User: The target is a DUF6894 domain-containing protein from Devosia.

Target sequence: MPTYYFNVRQVNGTTTNETYAAEFADDEAARQEAGVAIAEMGRDTASLVGAMEFEVVVTTMNGHEIARRWARFVADDYR

Starting minibinder: VSEEARRRIAGQRLKVIVRDAGGRVLLEVELTGSMTDAERLRRVRRVLDRDVPPEERDSVWTRAKRVVKMNRRALERQLRRQ

Folding the sequences together gives this model.
Amino acid sequence: MPTYYFNVRQVNGTTTNETYAAEFADDEAARQEAGVAIAEMGRDTASLVGAMEFEVVVTTMNGHEIARRWARFVADDYR
Amino acid sequence: VSEEARRRIAGQRLKVIVRDAGGRVLLEVELTGSMTDAERLRRVRRVLDRDVPPEERDSVWTRAKRVVKMNRRALERQLRRQ
């Protein structure tokens, strides 16, 4: 099974940049994983007030970008 | 879950990378699908203590733990589908 790289960025004042690699059956499986991954990032930060932006970029071992997912989450509290 | 799916997941080669704002690698760790979470975190900690400057370690550790979790969840999803 081919290896794919998931570059994960989070912006909430500062920008972080992390990557994980795992094997998937094909490009479509890796694209689907990116969609789930960005949704989980939003869920994991849902208790925070303010705006957060996440980006997941999927590349092959050869550096070819095959998918990009972007999400913005906004939480406001009112008095 | 089939034995074939478990063997395939256990044999997976995994990787975790943490970068600075300019894209320079601060931490890079190879892991396997057979490791438990505790084993993965111990390996990440050993490499972090070796390669990451002391003033950056807490931040890099927090970021590394997040992507180790994301990596684990990715494997768990693959296992459930098999």

Expert: Every structure and binding outcome discussed here is predicted rather than measured.

User: What does V18A do in the binder's first strand?

Expert: Its predicted effect is negative. Valine rests against target E18, whereas alanine only grazes N17 and E18. Binder R13 and R63 also lose hydrogen bonds, suggesting that valine helps seat the strand. The starting design remains the parent.

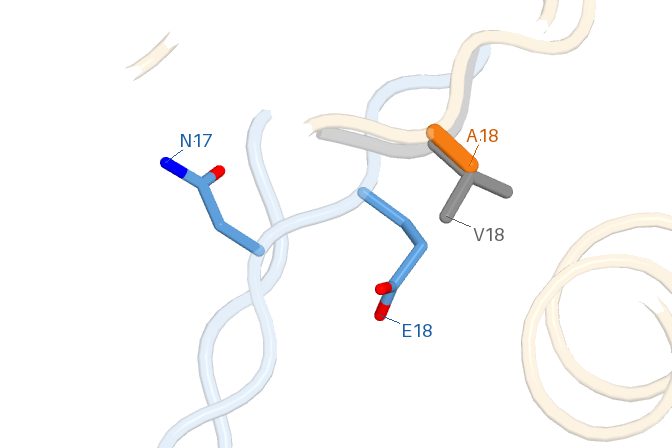
V18A beside target N17 and E18, with the old side chain gray, the new one orange and target residues blue. Only one of the repeated predictions is pictured each time, with dashes for its possible hydrogen bonds; the text counts only contacts that most of the models share.

User: What about N71L in the binder's third helix?

Expert: The predicted effect is positive. Both side chains lie against target Y20, but nonpolar leucine probably suits the aromatic ring better than a polar amide does. Binder V67 gains contact with that ring too. This variant becomes the parent.

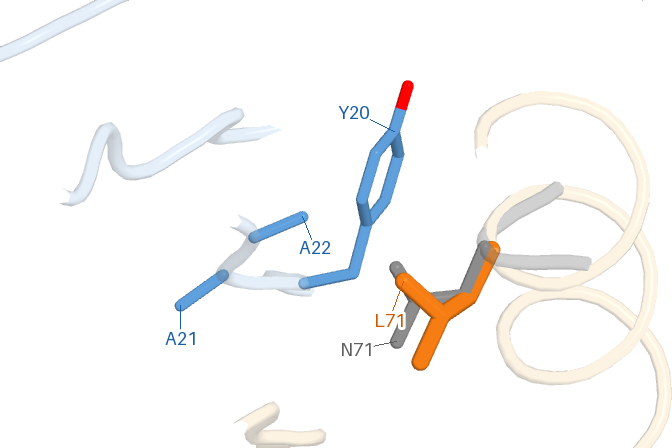
N71L with target Y20, A21 and A22.

User: How do L14W and I17S fare together in the first strand?

Expert: They have a strongly negative predicted effect. Tryptophan loses leucine's close fit against target A22. Serine keeps the backbone hydrogen bond to target T19 but gives up isoleucine's packing there, and binder Q12 and R13 lose their hydrogen bonds to target E23. Either substitution could be responsible, and neither is kept.

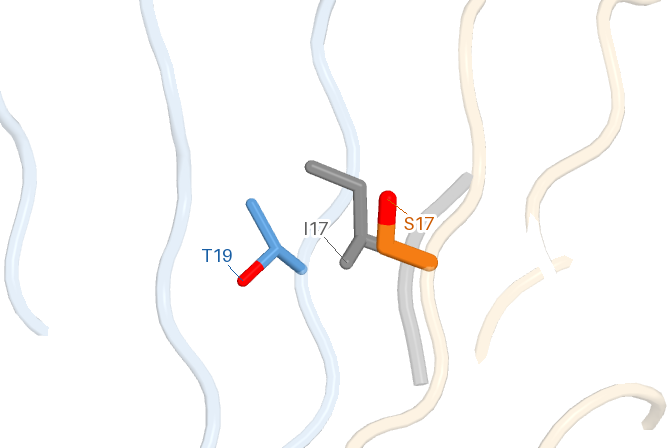
I17S next to target T19.

User: And R13L, on the same strand?

Expert: The predicted effect is neutral, so the parent keeps R13. This position bonds to target E23 through its backbone, which leucine does as well. That probably explains why the side chain can change.

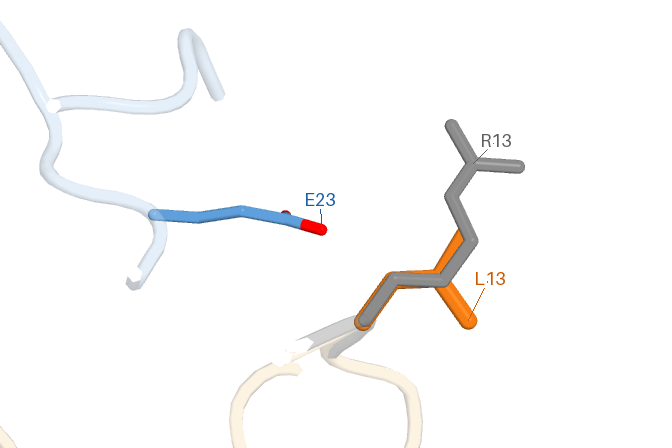
R13L alongside target E23.

User: What happens with R77Y and R81Y in the third helix?

Expert: The effect is predicted to be strongly negative. Binder R77 forms salt bridges with target E33 and E40. Tyrosine loses both, although it stays against V36 and hydrogen-bonds to Q32. Binder R81 only brushes target Q32, and Y81 has no lasting contact. The lost bridges look the likelier cause, though this pair cannot establish that. Both arginines stay.

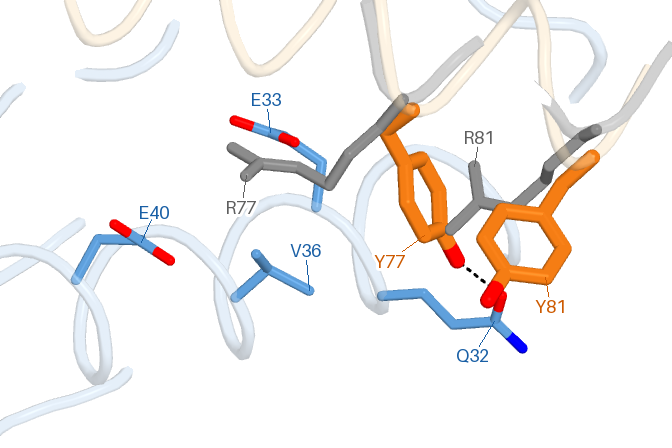
R77Y and R81Y with target Q32, E33, V36 and E40.

User: What does R8F do in the first helix?

Expert: Its predicted effect is neutral. Phenylalanine leans on target M1 just as arginine does, so this contact seems to accept either. R8 is retained.

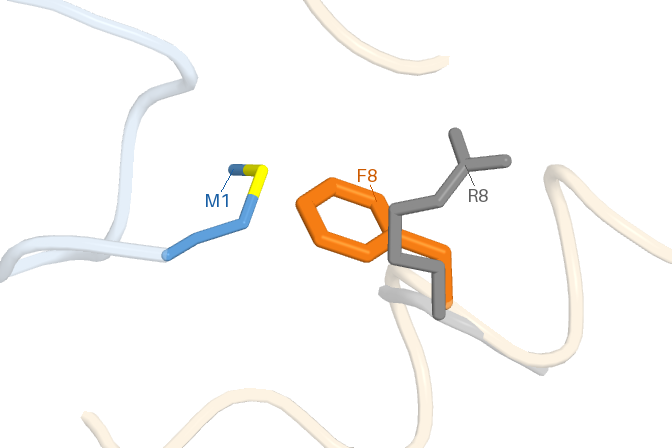
R8F beside target M1.

User: What if L14E is combined with L71A?

Expert: A large negative effect is predicted. Glutamate loses leucine's packing against target A22 and hardly reaches A21, while binder R13 loses its backbone bond to target E23. Alanine still meets target Y20, but offers less nonpolar surface. Both substitutions may loosen the fit, and their shares cannot be separated. The parent stands.

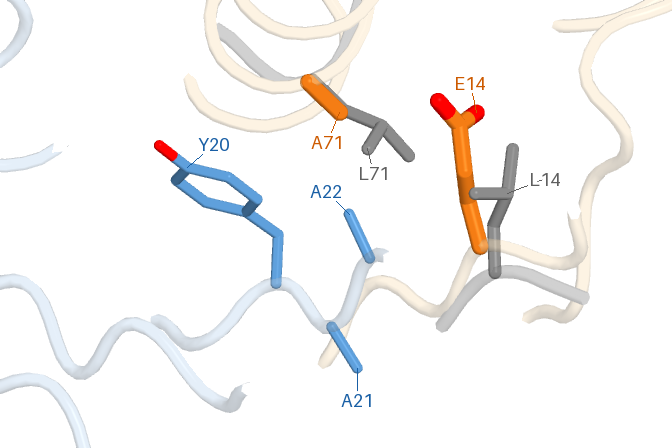
L14E and L71A near target Y20, A21 and A22.

User: How about K15H with V18A?

Expert: Here the predicted effect is negative. Histidine preserves the backbone pairing with target A21 and adds packing there, and binder R66 gains packing against target Q10. However, alanine again gives up close contact with target E18, and binder R13 loses its bond to target E23. Since V18A is unfavorable alone, it may account for the result. Neither substitution is carried forward.

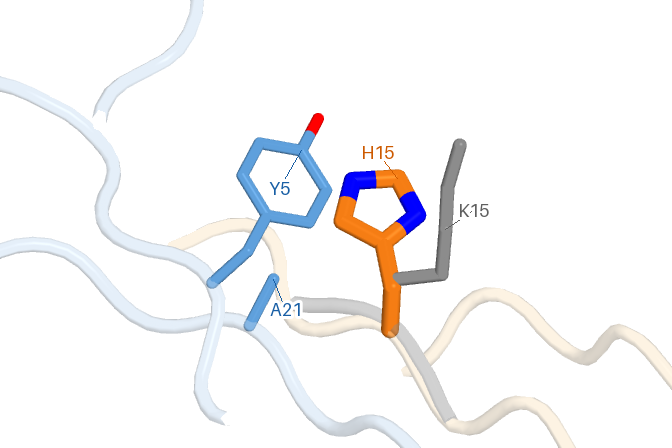
K15H with target Y5 and A21.

User: What does R77F do by itself?

Expert: Its predicted effect is strongly negative. Phenylalanine lies against target Q32, E33 and V36, but cannot replace the salt bridges to E33 and E40. Together with the earlier tyrosine variant, this suggests that the acidic patch needs a positive charge more than aromatic packing. R77 stays.

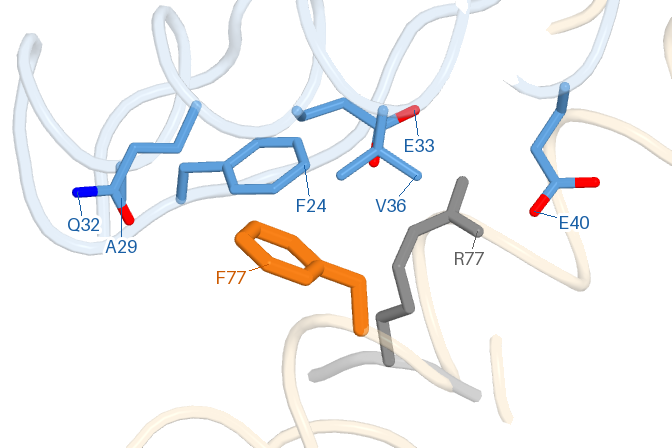
R77F among target F24, A29, Q32, E33, V36 and E40.

User: And R19Y in the first strand, with M70W in the third helix?

Expert: The pair has a positive predicted effect. Tyrosine keeps arginine's contacts with target N17 and its hydrogen bond to T19, and adds packing against E18 and T19. Tryptophan occupies the same hydrophobic patch as methionine, formed by target V8, Y20 and M41, and may fill it more fully. Neither can be credited alone, and both join N71L in the new parent.

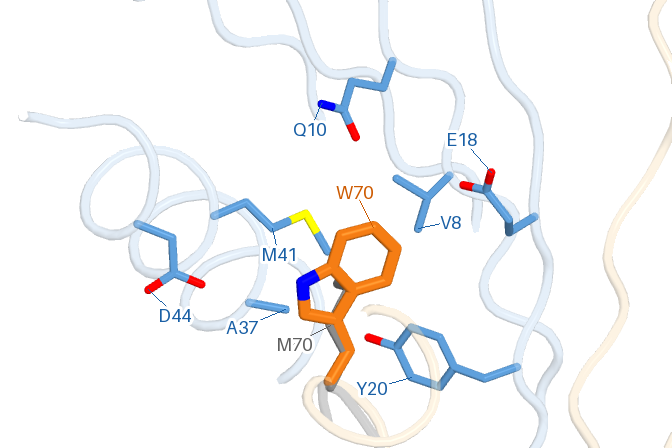
M70W among target V8, Q10, E18, Y20, A37, M41 and D44.

User: What follows from Y19S plus R66Y?

Expert: The predicted effect is negative. Serine holds on to target N17 but loses tyrosine's contacts with E18 and T19. In the third helix, Y66 makes no stable contact, forfeiting arginine's hydrogen bond to target Q10 and salt bridge to E18. Either loss could matter, and a new bridge from binder R81 to target E33 apparently does not compensate. The parent is unchanged.

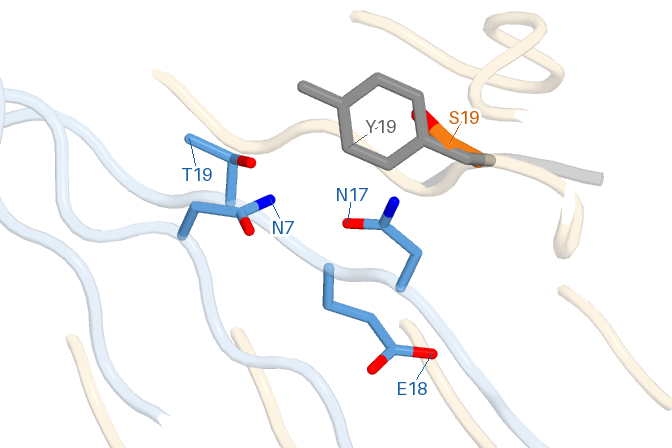
Y19S with target N7, N17, E18 and T19.

User: How does L71R compare with the parent?

Expert: It has a strongly negative predicted effect. Arginine touches target Y20 and A22 and bonds to the backbone of A21, but binder L14 loses its packing against A22, and binder R13 its bond to target E23. The long, charged side chain may crowd the neighboring strand. Leucine is kept.

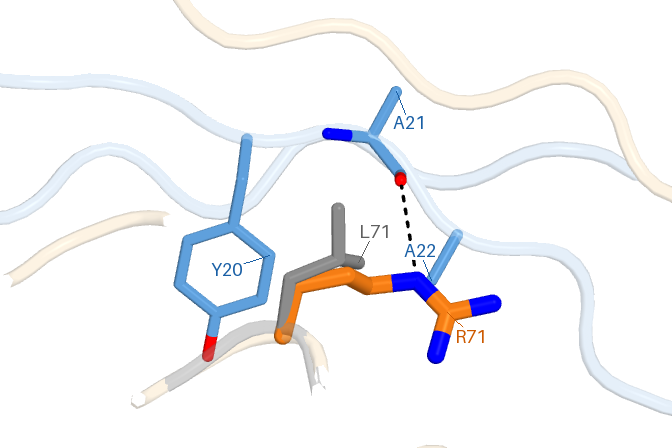
L71R beside target Y20, A21 and A22.

User: What about Q12Y, in the loop before the first strand?

Expert: The prediction is for a neutral effect. Tyrosine gives up glutamine's hydrogen bond to the backbone of target E23, still rests on that residue, and reaches target M1. The gain may offset the loss. Q12 remains.

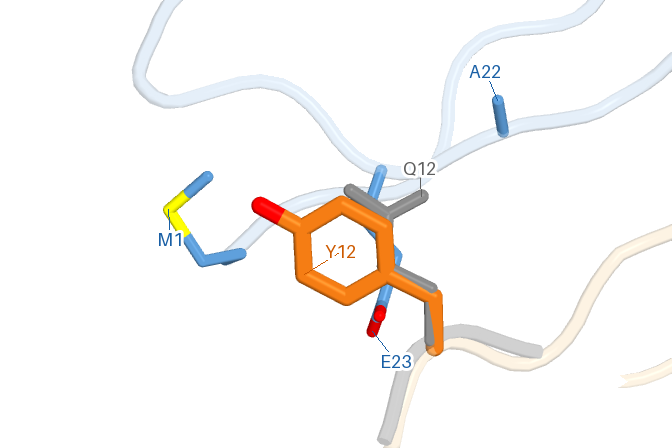
Q12Y near target M1, A22 and E23.

User: And K65Q in the third helix?

Expert: Essentially no effect is predicted. Neither side chain makes a persistent contact with the target, which fits the outcome. The parent keeps K65.

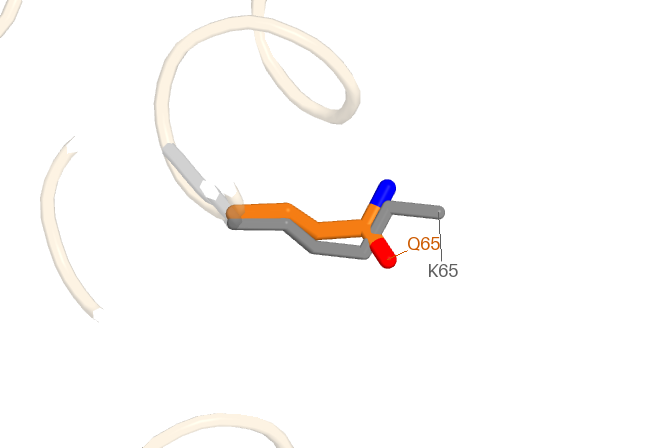
K65Q, with no target residue near enough to draw.

User: What does K69W do, a turn further along?

Expert: Its predicted effect is neutral, and K69 stays. Tryptophan only skims target D44, so lysine's salt bridge disappears. Binder R73 loses its own bridge to D44 while gaining packing against target E40. Charge pairing with D44 therefore seems dispensable in this parent.

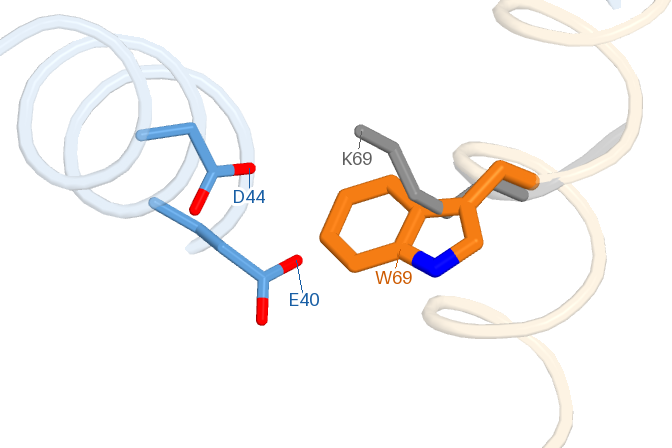
K69W with target E40 and D44.

User: How does V18H fare?

Expert: The predicted effect is negative, so valine stays. Histidine trades packing against target E18 for a hydrogen bond. Meanwhile, binder Y19 loses its backbone pairing with target N17 and its packing against E18, and binder R63 loses its bond to the N17 backbone. With alanine also unfavorable, this position seems to suit valine's compact, branched shape.

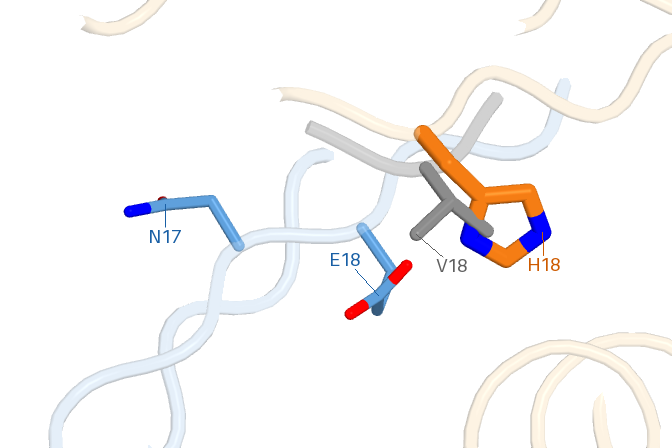
V18H beside target N17 and E18.

User: Which design is best overall?

Expert: The parent carrying R19Y, M70W and N71L is best. Their combined predicted effect relative to the start is strongly positive, and the interface is modelled with confidence.

Its sequence: VSEEARRRIAGQRLKVIVYDAGGRVLLEVELTGSMTDAERLRRVRRVLDRDVPPEERDSVWTRAKRVVKWLRRALERQLRRQ

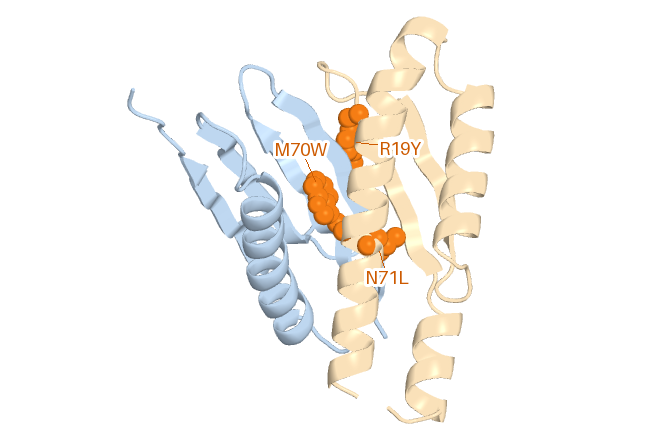
The final complex, with the target pale blue, the binder pale orange and the side chains from R19Y, M70W and N71L as orange spheres.

User: What does this target want from a binder?

Expert: The predictions favor a strand whose positions 15, 17 and 19 pair with the backbone of target A21, T19 and N17. Its side chains should fit closely, with valine at 18 and, judging from combined substitutions, leucine at 14, isoleucine at 17 and tyrosine at 19.

On the binder's third helix, they favor nonpolar cover for the target's Y20 patch: leucine at 71 and possibly tryptophan at 70. Around that patch, arginine at 77 meets target E33 and E40, and arginine at 66 may help at target Q10 and E18.

Binder positions 8, 12, 13, 65 and 69 each tolerate the substitution tried. The predictions argue against replacing R77 with an aromatic residue, putting arginine at 71, shrinking V18, or gaining a side-chain hydrogen bond at the expense of strand pairing.